The starting design was a 114-residue nanobody set against an NAD(P)-dependent oxidoreductase from Paracoccaceae, with both chains numbered sequentially here. All structures and binding outcomes came from computed predictions rather than measurements.

Target: MTSIVGIAGSSRLSVPVLRRLRDCGLDARGLLADGGQSQPSVDDAERFAKGLATLVVLATDIGETEDILFETSALASRATDLERVIICGTLTPRYVRALRHRIPARIAIIDAPVLGSPRQAGEGQLSFLVGGTAEAVAGAQPVLAALSRRVERMGALGAGTSAKVLRDFLSASSAAMTRLALDWAQAQGLDEPKLLSMLEATPARSMVATEFDTAEYALDNPGSDDTVTALVRDVEGALDCALQDAHLTPPGALRDAFRNLRARALH

Starting nanobody: QVQLVETGGGLVQPGGSLRLSCTASGFTISTYVMTWYRQAPGKQRELVAVIFKKPGFTNYTDSVRGRFTISRDNTKNMVYLQMNSLKPEDTAVYYCNVWDNKSWGQGTQVTVSS

Predicted structure:
Amino acid sequence: MTSIVGIAGSSRLSVPVLRRLRDCGLDARGLLADGGQSQPSVDDAERFAKGLATLVVLATDIGETEDILFETSALASRATDLERVIICGTLTPRYVRALRHRIPARIAIIDAPVLGSPRQAGEGQLSFLVGGTAEAVAGAQPVLAALSRRVERMGALGAGTSAKVLRDFLSASSAAMTRLALDWAQAQGLDEPKLLSMLEATPARSMVATEFDTAEYALDNPGSDDTVTALVRDVEGALDCALQDAHLTPPGALRDAFRNLRARALH
Amino acid sequence: QVQLVETGGGLVQPGGSLRLSCTASGFTISTYVMTWYRQAPGKQRELVAVIFKKPGFTNYTDSVRGRFTISRDNTKNMVYLQMNSLKPEDTAVYYCNVWDNKSWGQGTQVTVSS
């Protein structure tokens, strides 16, 4: 009767998510690297898979997701009791939709990319943008409710990922334009903190300063692969995938602006 | 055998209140995550509220947050849903369940009409 929830993947959110689920009293376990290891063993995956009903995938990329589901850990076949998979990584919508055809139909799949920091994960304050059938989402809601303040169903499988990519595009665009304006301000000898303070009272308010948790994406977070640069590259990759069949090319000047985005001290 | 019986539904005017009760038998609710779901005609069953095993841990769907309160009485083996400021869109059959249990009771009908 008790549903077992498993967390797999190397995201910065994996440990605080596991801890939060246990704090809520859920029967939760992790398939996480033991300090310093690169991947779980086959024996670890077999033990993890026993009786597993819900799998939460907190992978950093498609390669890790492939390892978890189909290759090294192969949980899509090993977890014979598996009823649902929740894909929380920021992947491409095309890849996420393709998973439906690679995972047995009896297993529900939703994409639920995450907004929030490791601290917010531990406090149950995440937000999820969810794609999937209404039935699949309803079955996953108690797990998501343990982790979050807000869960939004955006549409069919892949729609949560599409929404996340667009939100990240807006965040990256705001950060890039804010940096460009600050570079011009520095060249003119203007007081950059004062300029930013004035902008907070206007529609030009920077999402980086108010809504974007730069601790997840700044280079001052050792051991993280999530940087503003990585965010921009993920957004570019997802947009390229979405536009390929429409024979469109993303604007090169915008891609260049994203690639040059770096944190720097204000002057 | 696991059994869950929902009671307390009825007809109420908008703005009114109802308290639903769920009596559990065949198991002890204190060691489980308990849920309320609802299903309006022609729609899929949706989560309304969840109460986790650890005291003080609850959550709600956005449309009922601030109006509905889930609680439990472990000594009576019962779960409650207090529903205040009821709206016509709250009209549904309400079901209590252990999370992920596949057997559902008959539920209790709540009708909010002006």

The nanobody's CDR2 lay against the target's Arg20 to Gly25 and reached across to Ala145, Ala146 and Ser148. In CDR3, Trp99 packed among target Ser3, Val5, Leu26, Pro142 and Val143, while Asp100 and Lys102 formed salt bridges with target Arg84 and Glu83, respectively. Framework residues leaned on the target's helical surface from Ala134 to Gln141. Each step altered the best design so far, called the reference, and all substitutions were in the nanobody.

The first step was Lys53Arg/Lys54Asn in CDR2. Lys53 had a backbone hydrogen bond with target Cys24 and rested on Gly25, while Lys54 lay against Asp23 and Cys24. Per the model, the pair probably enhanced recognition, and it became the reference. Arg53 added a hydrogen bond to the Gly25 backbone, and Asn54 bonded to the backbones of Asp23 and Cys24. Helix ends expose unpaired backbone groups, and satisfying them plausibly helped.

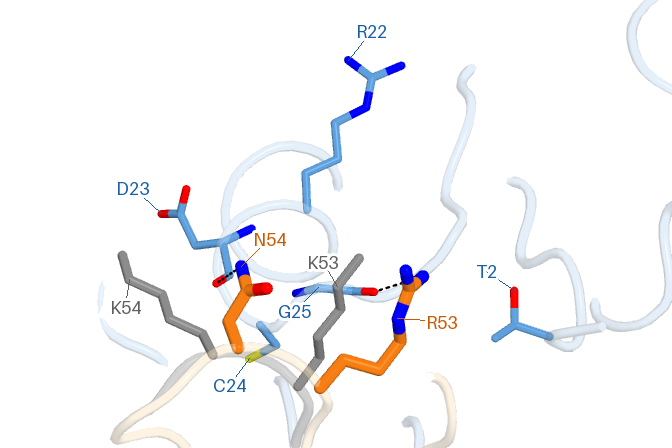
Lys53Arg and Lys54Asn near target Asp23, Cys24 and Gly25, with old side chains gray, new ones orange and target residues blue. These views use one predicted model apiece and draw its polar contacts as dashes; the text counts only contacts that most of the models share.

Arg53Lys/Asp100Asn reversed one of those substitutions and removed a CDR3 charge. Arg53 had bonded to target Cys24 and Gly25, and Asp100 to Ser3 and Arg84, close to the like-charged Glu83. Predicted affinity rose, and both were carried forward. Lys53 gave up the Gly25 bond, while Asn100 hydrogen-bonded to Ser3 and Arg84. A neutral amide may have kept those partners without repelling Glu83.

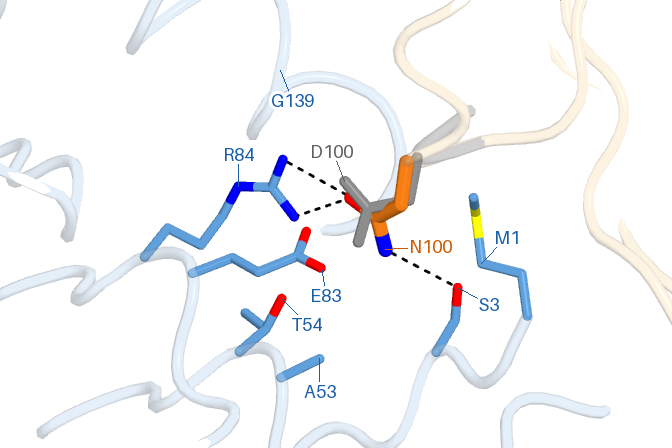
Asp100Asn beside target Ser3, Glu83 and Arg84.

Next came Ile29Val/Phe52Tyr/Lys53Arg/Phe57Tyr. Ile29 in CDR1 had no steady contact and Lys53 sat at target Cys24 and Gly25. Phe52 packed against Cys24, Leu26, Pro142 and Ala146, and Phe57 against Arg20, Asp23 and Cys24. The result was a stronger predicted binder and the new reference. Tyr52 hydrogen-bonded to the backbones of Pro142 and Ala146, Arg53 regained its Gly25 bond, Tyr57 packed as before, and Val29 stayed clear. The added bonds were a plausible cause, though no substitution was isolated.

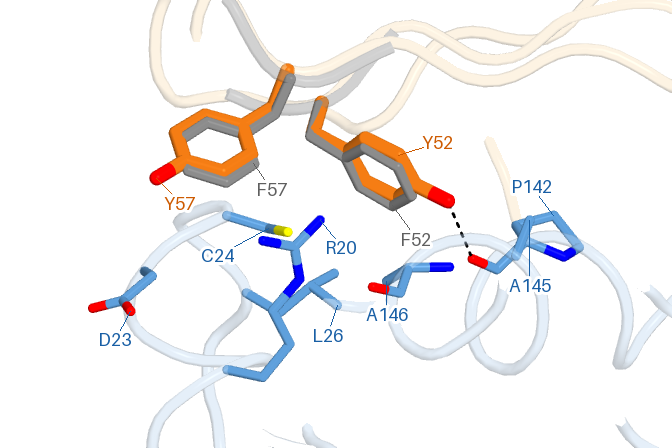
Phe52Tyr and Phe57Tyr among target Arg20, Cys24, Pro142 and Ala146.

Phe27Trp/Val50Tyr enlarged a CDR1 residue with no steady contact and a CDR2 residue that only grazed target Pro142 and Ala145. Against the reference, the variant lost heavily on predicted affinity, and the model could not place it reliably. I suspect that a tyrosine ring was too large for the space at position 50.

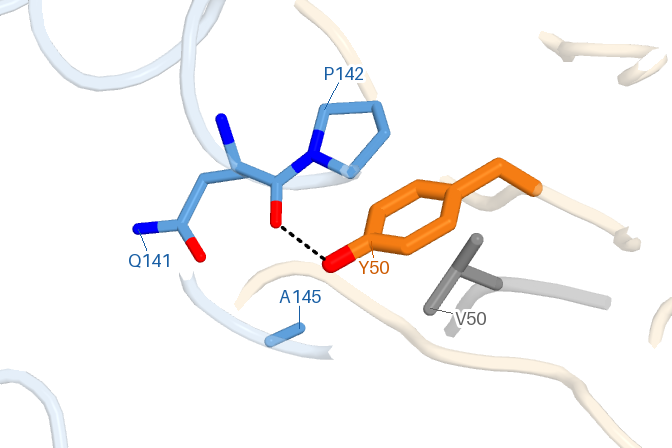
Val50Tyr near target Gln141, Pro142 and Ala145.

Thr31Lys/Tyr32Asn changed CDR1, where Thr31 made no lasting contact and Tyr32 rested on target Met1. The variant was expected to bind about as tightly, so the reference stayed. Lys31 found no partner, Asn32 kept the packing and bonded to the Met1 backbone, and nanobody Lys102 lost its salt bridge to Glu83. Either these effects offset each other or they mattered little.

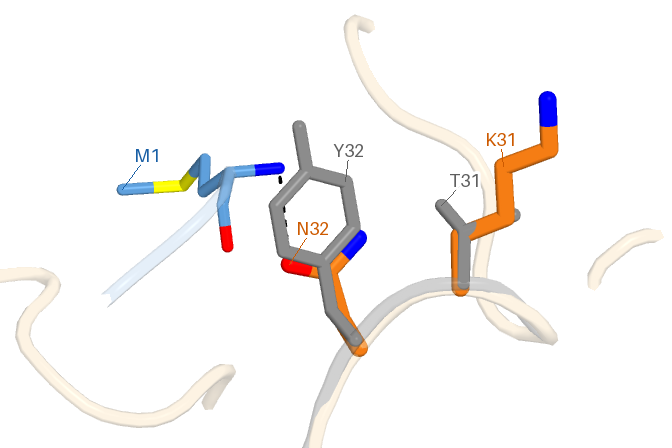
Thr31Lys and Tyr32Asn with target Met1.

Phe27Trp/Asn59Gln paired the same tryptophan with a longer amide in CDR2, where Asn59 had bonded to the backbones of target Ala145 and Ser148. The model suggested impaired recognition, and the variant was dropped. Gln59 kept both bonds and Trp27 reached Met1, so the contacts did not explain the loss. The complex did persist, which pointed toward Tyr50 in the earlier Trp27 variant's collapse.

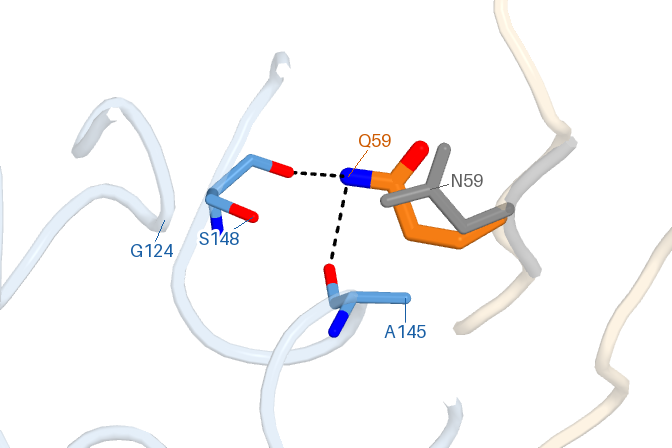
Asn59Gln beside target Ala145 and Ser148.

Tyr52Asp/Asn54Asp put two acids into CDR2. Tyr52 had bridged target Cys24 to Pro142 and Ala146, and Asn54 had bonded to the Asp23 and Cys24 backbones. Predicted affinity fell sharply, with no dependable docking arrangement. Aspartate can neither replace a ring's packing nor donate side-chain hydrogen bonds to carbonyls, and the target's Asp23 may have repelled it.

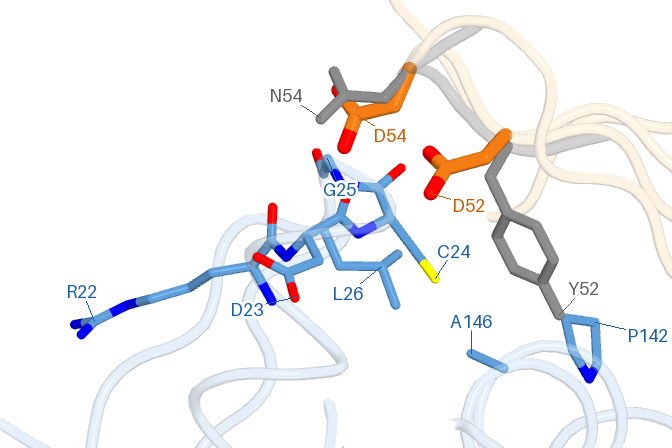
Tyr52Asp and Asn54Asp laid onto the reference pose, near target Asp23, Cys24 and Pro142.

Phe27Ile/Arg53Tyr/Asn54Tyr/Asn101Tyr involved all three loops. Phe27 had no steady partner, Arg53 and Asn54 held the target backbone from Asp23 to Gly25, and Asn101 lay against Met1. This gave a much weaker predicted binder whose position was uncertain. Adjacent rings may have fitted the helix end poorly, but four substitutions left the cause unresolved.

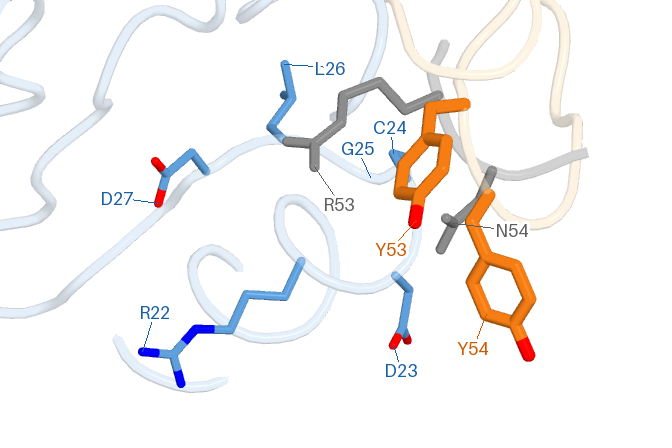
Arg53Tyr and Asn54Tyr along target Arg22 to Asp27.

In Val50Leu/Asn100Ser, the valine had brushed target Pro142 and Ala145, and the asparagine had bonded to Arg84 and the Thr2 backbone. The variant fell far behind the reference on predicted affinity. Ser100 bonded only to Ser3. Leu50 packed against Pro142, but framework Tyr37 lost its packing on Ala138 and Leu47 its backbone bond to Gln141. Serine was probably too short, and leucine may have nudged the framework away.

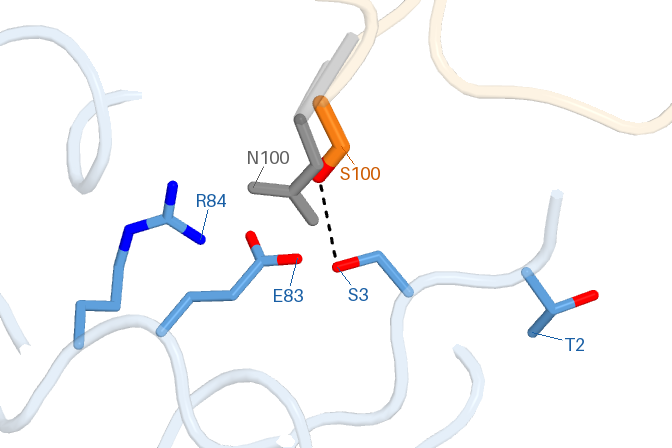
Asn100Ser near target Thr2, Ser3 and Arg84.

Tyr52Phe/Arg53Thr/Asn54Arg/Tyr57Phe reworked the CDR2 residues covering target Arg20 to Gly25, Pro142 and Ala146. Binding was expected to be about as tight, and the reference was retained. Both phenylalanines kept the packing, although Phe52 lacked the tyrosine's hydrogen bonds. Thr53 bonded to the Gly25 backbone, Arg54 kept the backbone bond with Cys24, and nanobody Thr35 gained contact with Pro142. In this combination the tyrosine hydroxyls were dispensable, perhaps because the rings and some backbone bonding survived.

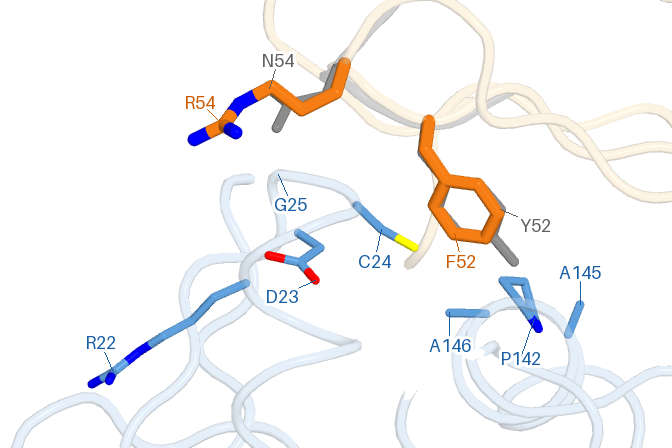
Tyr52Phe and Asn54Arg near target Cys24, Gly25, Pro142 and Ala146.

Tyr32Leu/Arg53Tyr replaced the ring on target Met1 and the arginine bonded to Cys24 and Gly25. In the model, recognition was severely impaired. Leu32 hardly reached Met1, Tyr53 lost the Gly25 hydrogen bond, and the nanobody's Asn54 and Lys102 lost their contacts with Gly25 and Glu83. Lysine had managed at position 53 without that bond, so ring bulk or the poorer Met1 contact seemed a likelier cause.

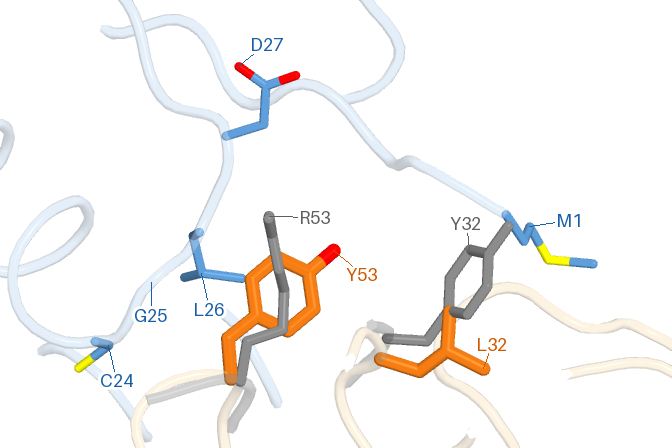
Tyr32Leu and Arg53Tyr with target Met1, Cys24 and Gly25.

Tyr52Arg/Arg53Gly exchanged the ring between target Cys24 and Ala146 and the side chain over Gly25. Computed affinity dropped steeply, and no trustworthy complex emerged. A charge probably suited the largely nonpolar site at position 52 poorly, and glycine may have loosened the loop.

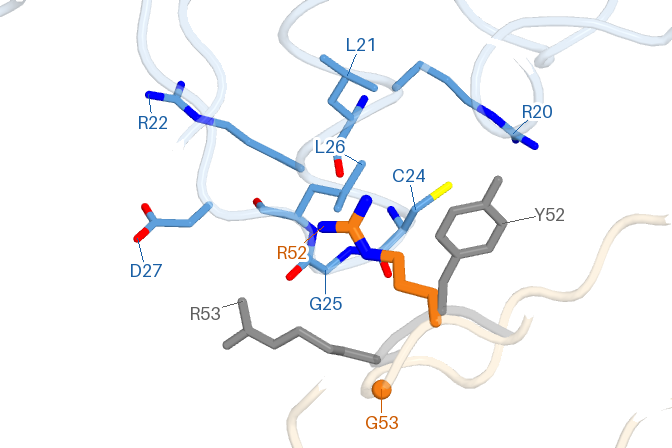
Tyr52Arg and Arg53Gly laid onto the reference pose, near target Cys24, Gly25 and Leu26.

Asn100Thr/Asn101Thr altered CDR3, where Asn100 had bonded to target Thr2 and Arg84 and Asn101 had touched Met1. The nanobody came out a weaker predicted binder. Thr100 merely packed against Ser3, Thr101 had no steady partner, and the Lys102 salt bridge disappeared. As with serine, a short hydroxyl side chain at position 100 seemed unable to reach Arg84.

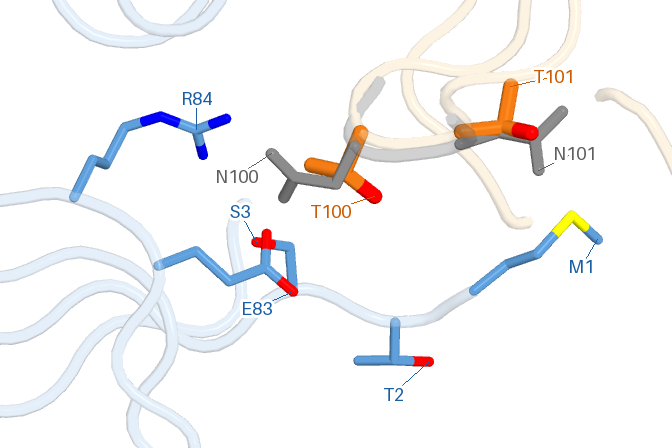
Asn100Thr and Asn101Thr near target Met1, Ser3 and Arg84.

Tyr32Leu/Val50Ile/Tyr52Asn/Arg53Pro changed the ring on target Met1, the valine near Pro142, and two residues against Cys24. The variant lost by a wide margin on predicted affinity and had no reliable binding position. Removing the ring at 52 and placing proline, which lacks a backbone NH, at 53 could each have undone the hold on Cys24.

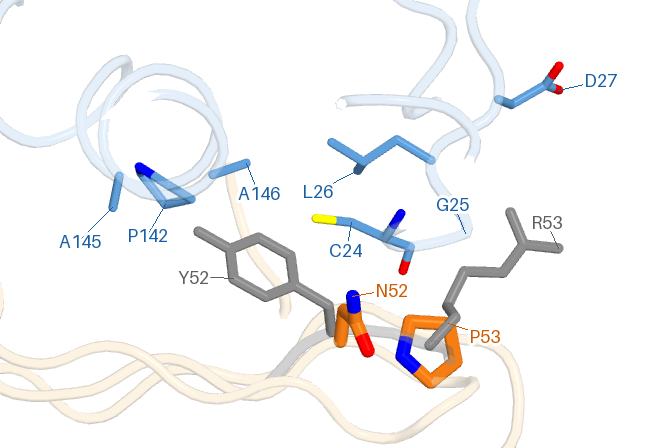
Tyr52Asn and Arg53Pro laid onto the reference pose, near target Cys24, Gly25 and Pro142.

In Val33Ile/Tyr57Lys, the CDR1 valine had lightly touched target Leu26 and Pro142, and the tyrosine had covered Arg20, Asp23 and Cys24. The variant was expected to bind less tightly. Ile33 packed against Leu26, but Lys57 kept only the Cys24 contact and brought a positive charge near Arg20. Repulsion and lost ring packing probably outweighed any gain.

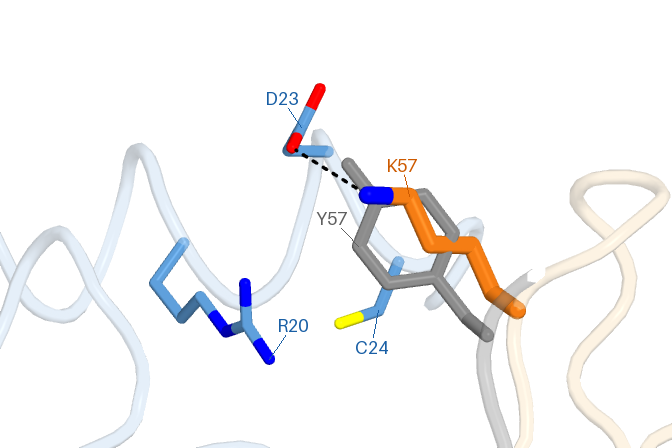
Tyr57Lys beside target Arg20, Asp23 and Cys24.

Val50Ile/Asn101Gln lengthened the residues that skimmed target Pro142 and rested on Met1. Per the model, this probably impaired recognition. Ile50 packed against Pro142, but Gln101 left Met1, and framework Tyr37 and Gln44 lost hold of Ala138 and Ala134. The echo of Leu50 suggested that extra bulk here pushed the framework off the target.

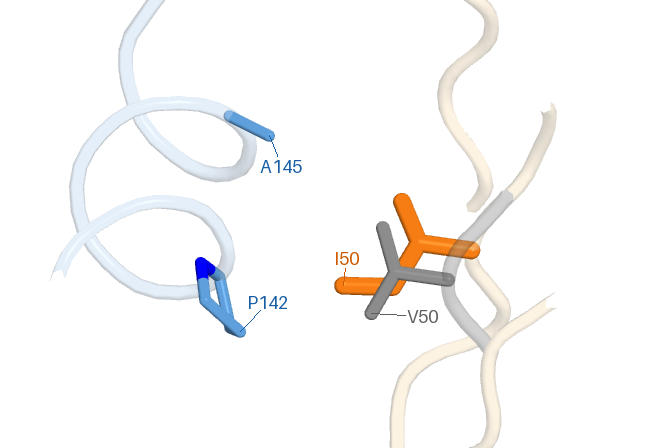
Val50Ile near target Pro142 and Ala145.

The best design overall was the one from the third step, which carried Ile29Val/Phe52Tyr/Lys53Arg/Lys54Asn/Phe57Tyr/Asp100Asn. It had a confidently modelled interface and was predicted to bind far better than the start.

Final nanobody: QVQLVETGGGLVQPGGSLRLSCTASGFTVSTYVMTWYRQAPGKQRELVAVIYRNPGYTNYTDSVRGRFTISRDNTKNMVYLQMNSLKPEDTAVYYCNVWNNKSWGQGTQVTVSS

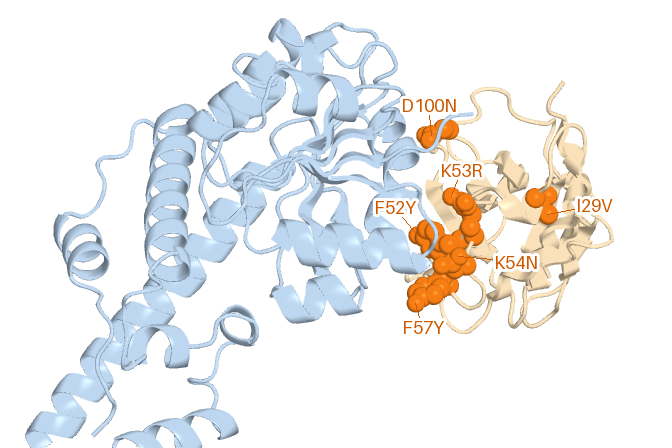
The whole final complex, with the target pale blue, the nanobody pale orange and side chains that differ from the start as orange spheres.

For this target, the predictions favored aromatic rings at nanobody positions 52 and 57, on either side of target Cys24, with tyrosine or phenylalanine both serving. Positions 53 and 54 did best with polar residues bonding to the target backbone from Asp23 to Gly25, namely arginine and asparagine, although threonine and arginine matched them in one combination. Position 100 favored asparagine, neutral beside target Glu83 yet able to reach Arg84. Trp99 in its mostly hydrophobic patch and the framework's Tyr37, Gln44 and Leu47 also carried the interface, but were never varied.

The predictions argued against anything larger than valine at 50, charged or small residues at 52, tyrosine, glycine or proline at 53, acid or ring at 54, a positive charge at 57 and short hydroxyl side chains at 100. Because substitutions always came in groups, each of these preferences remained an inference.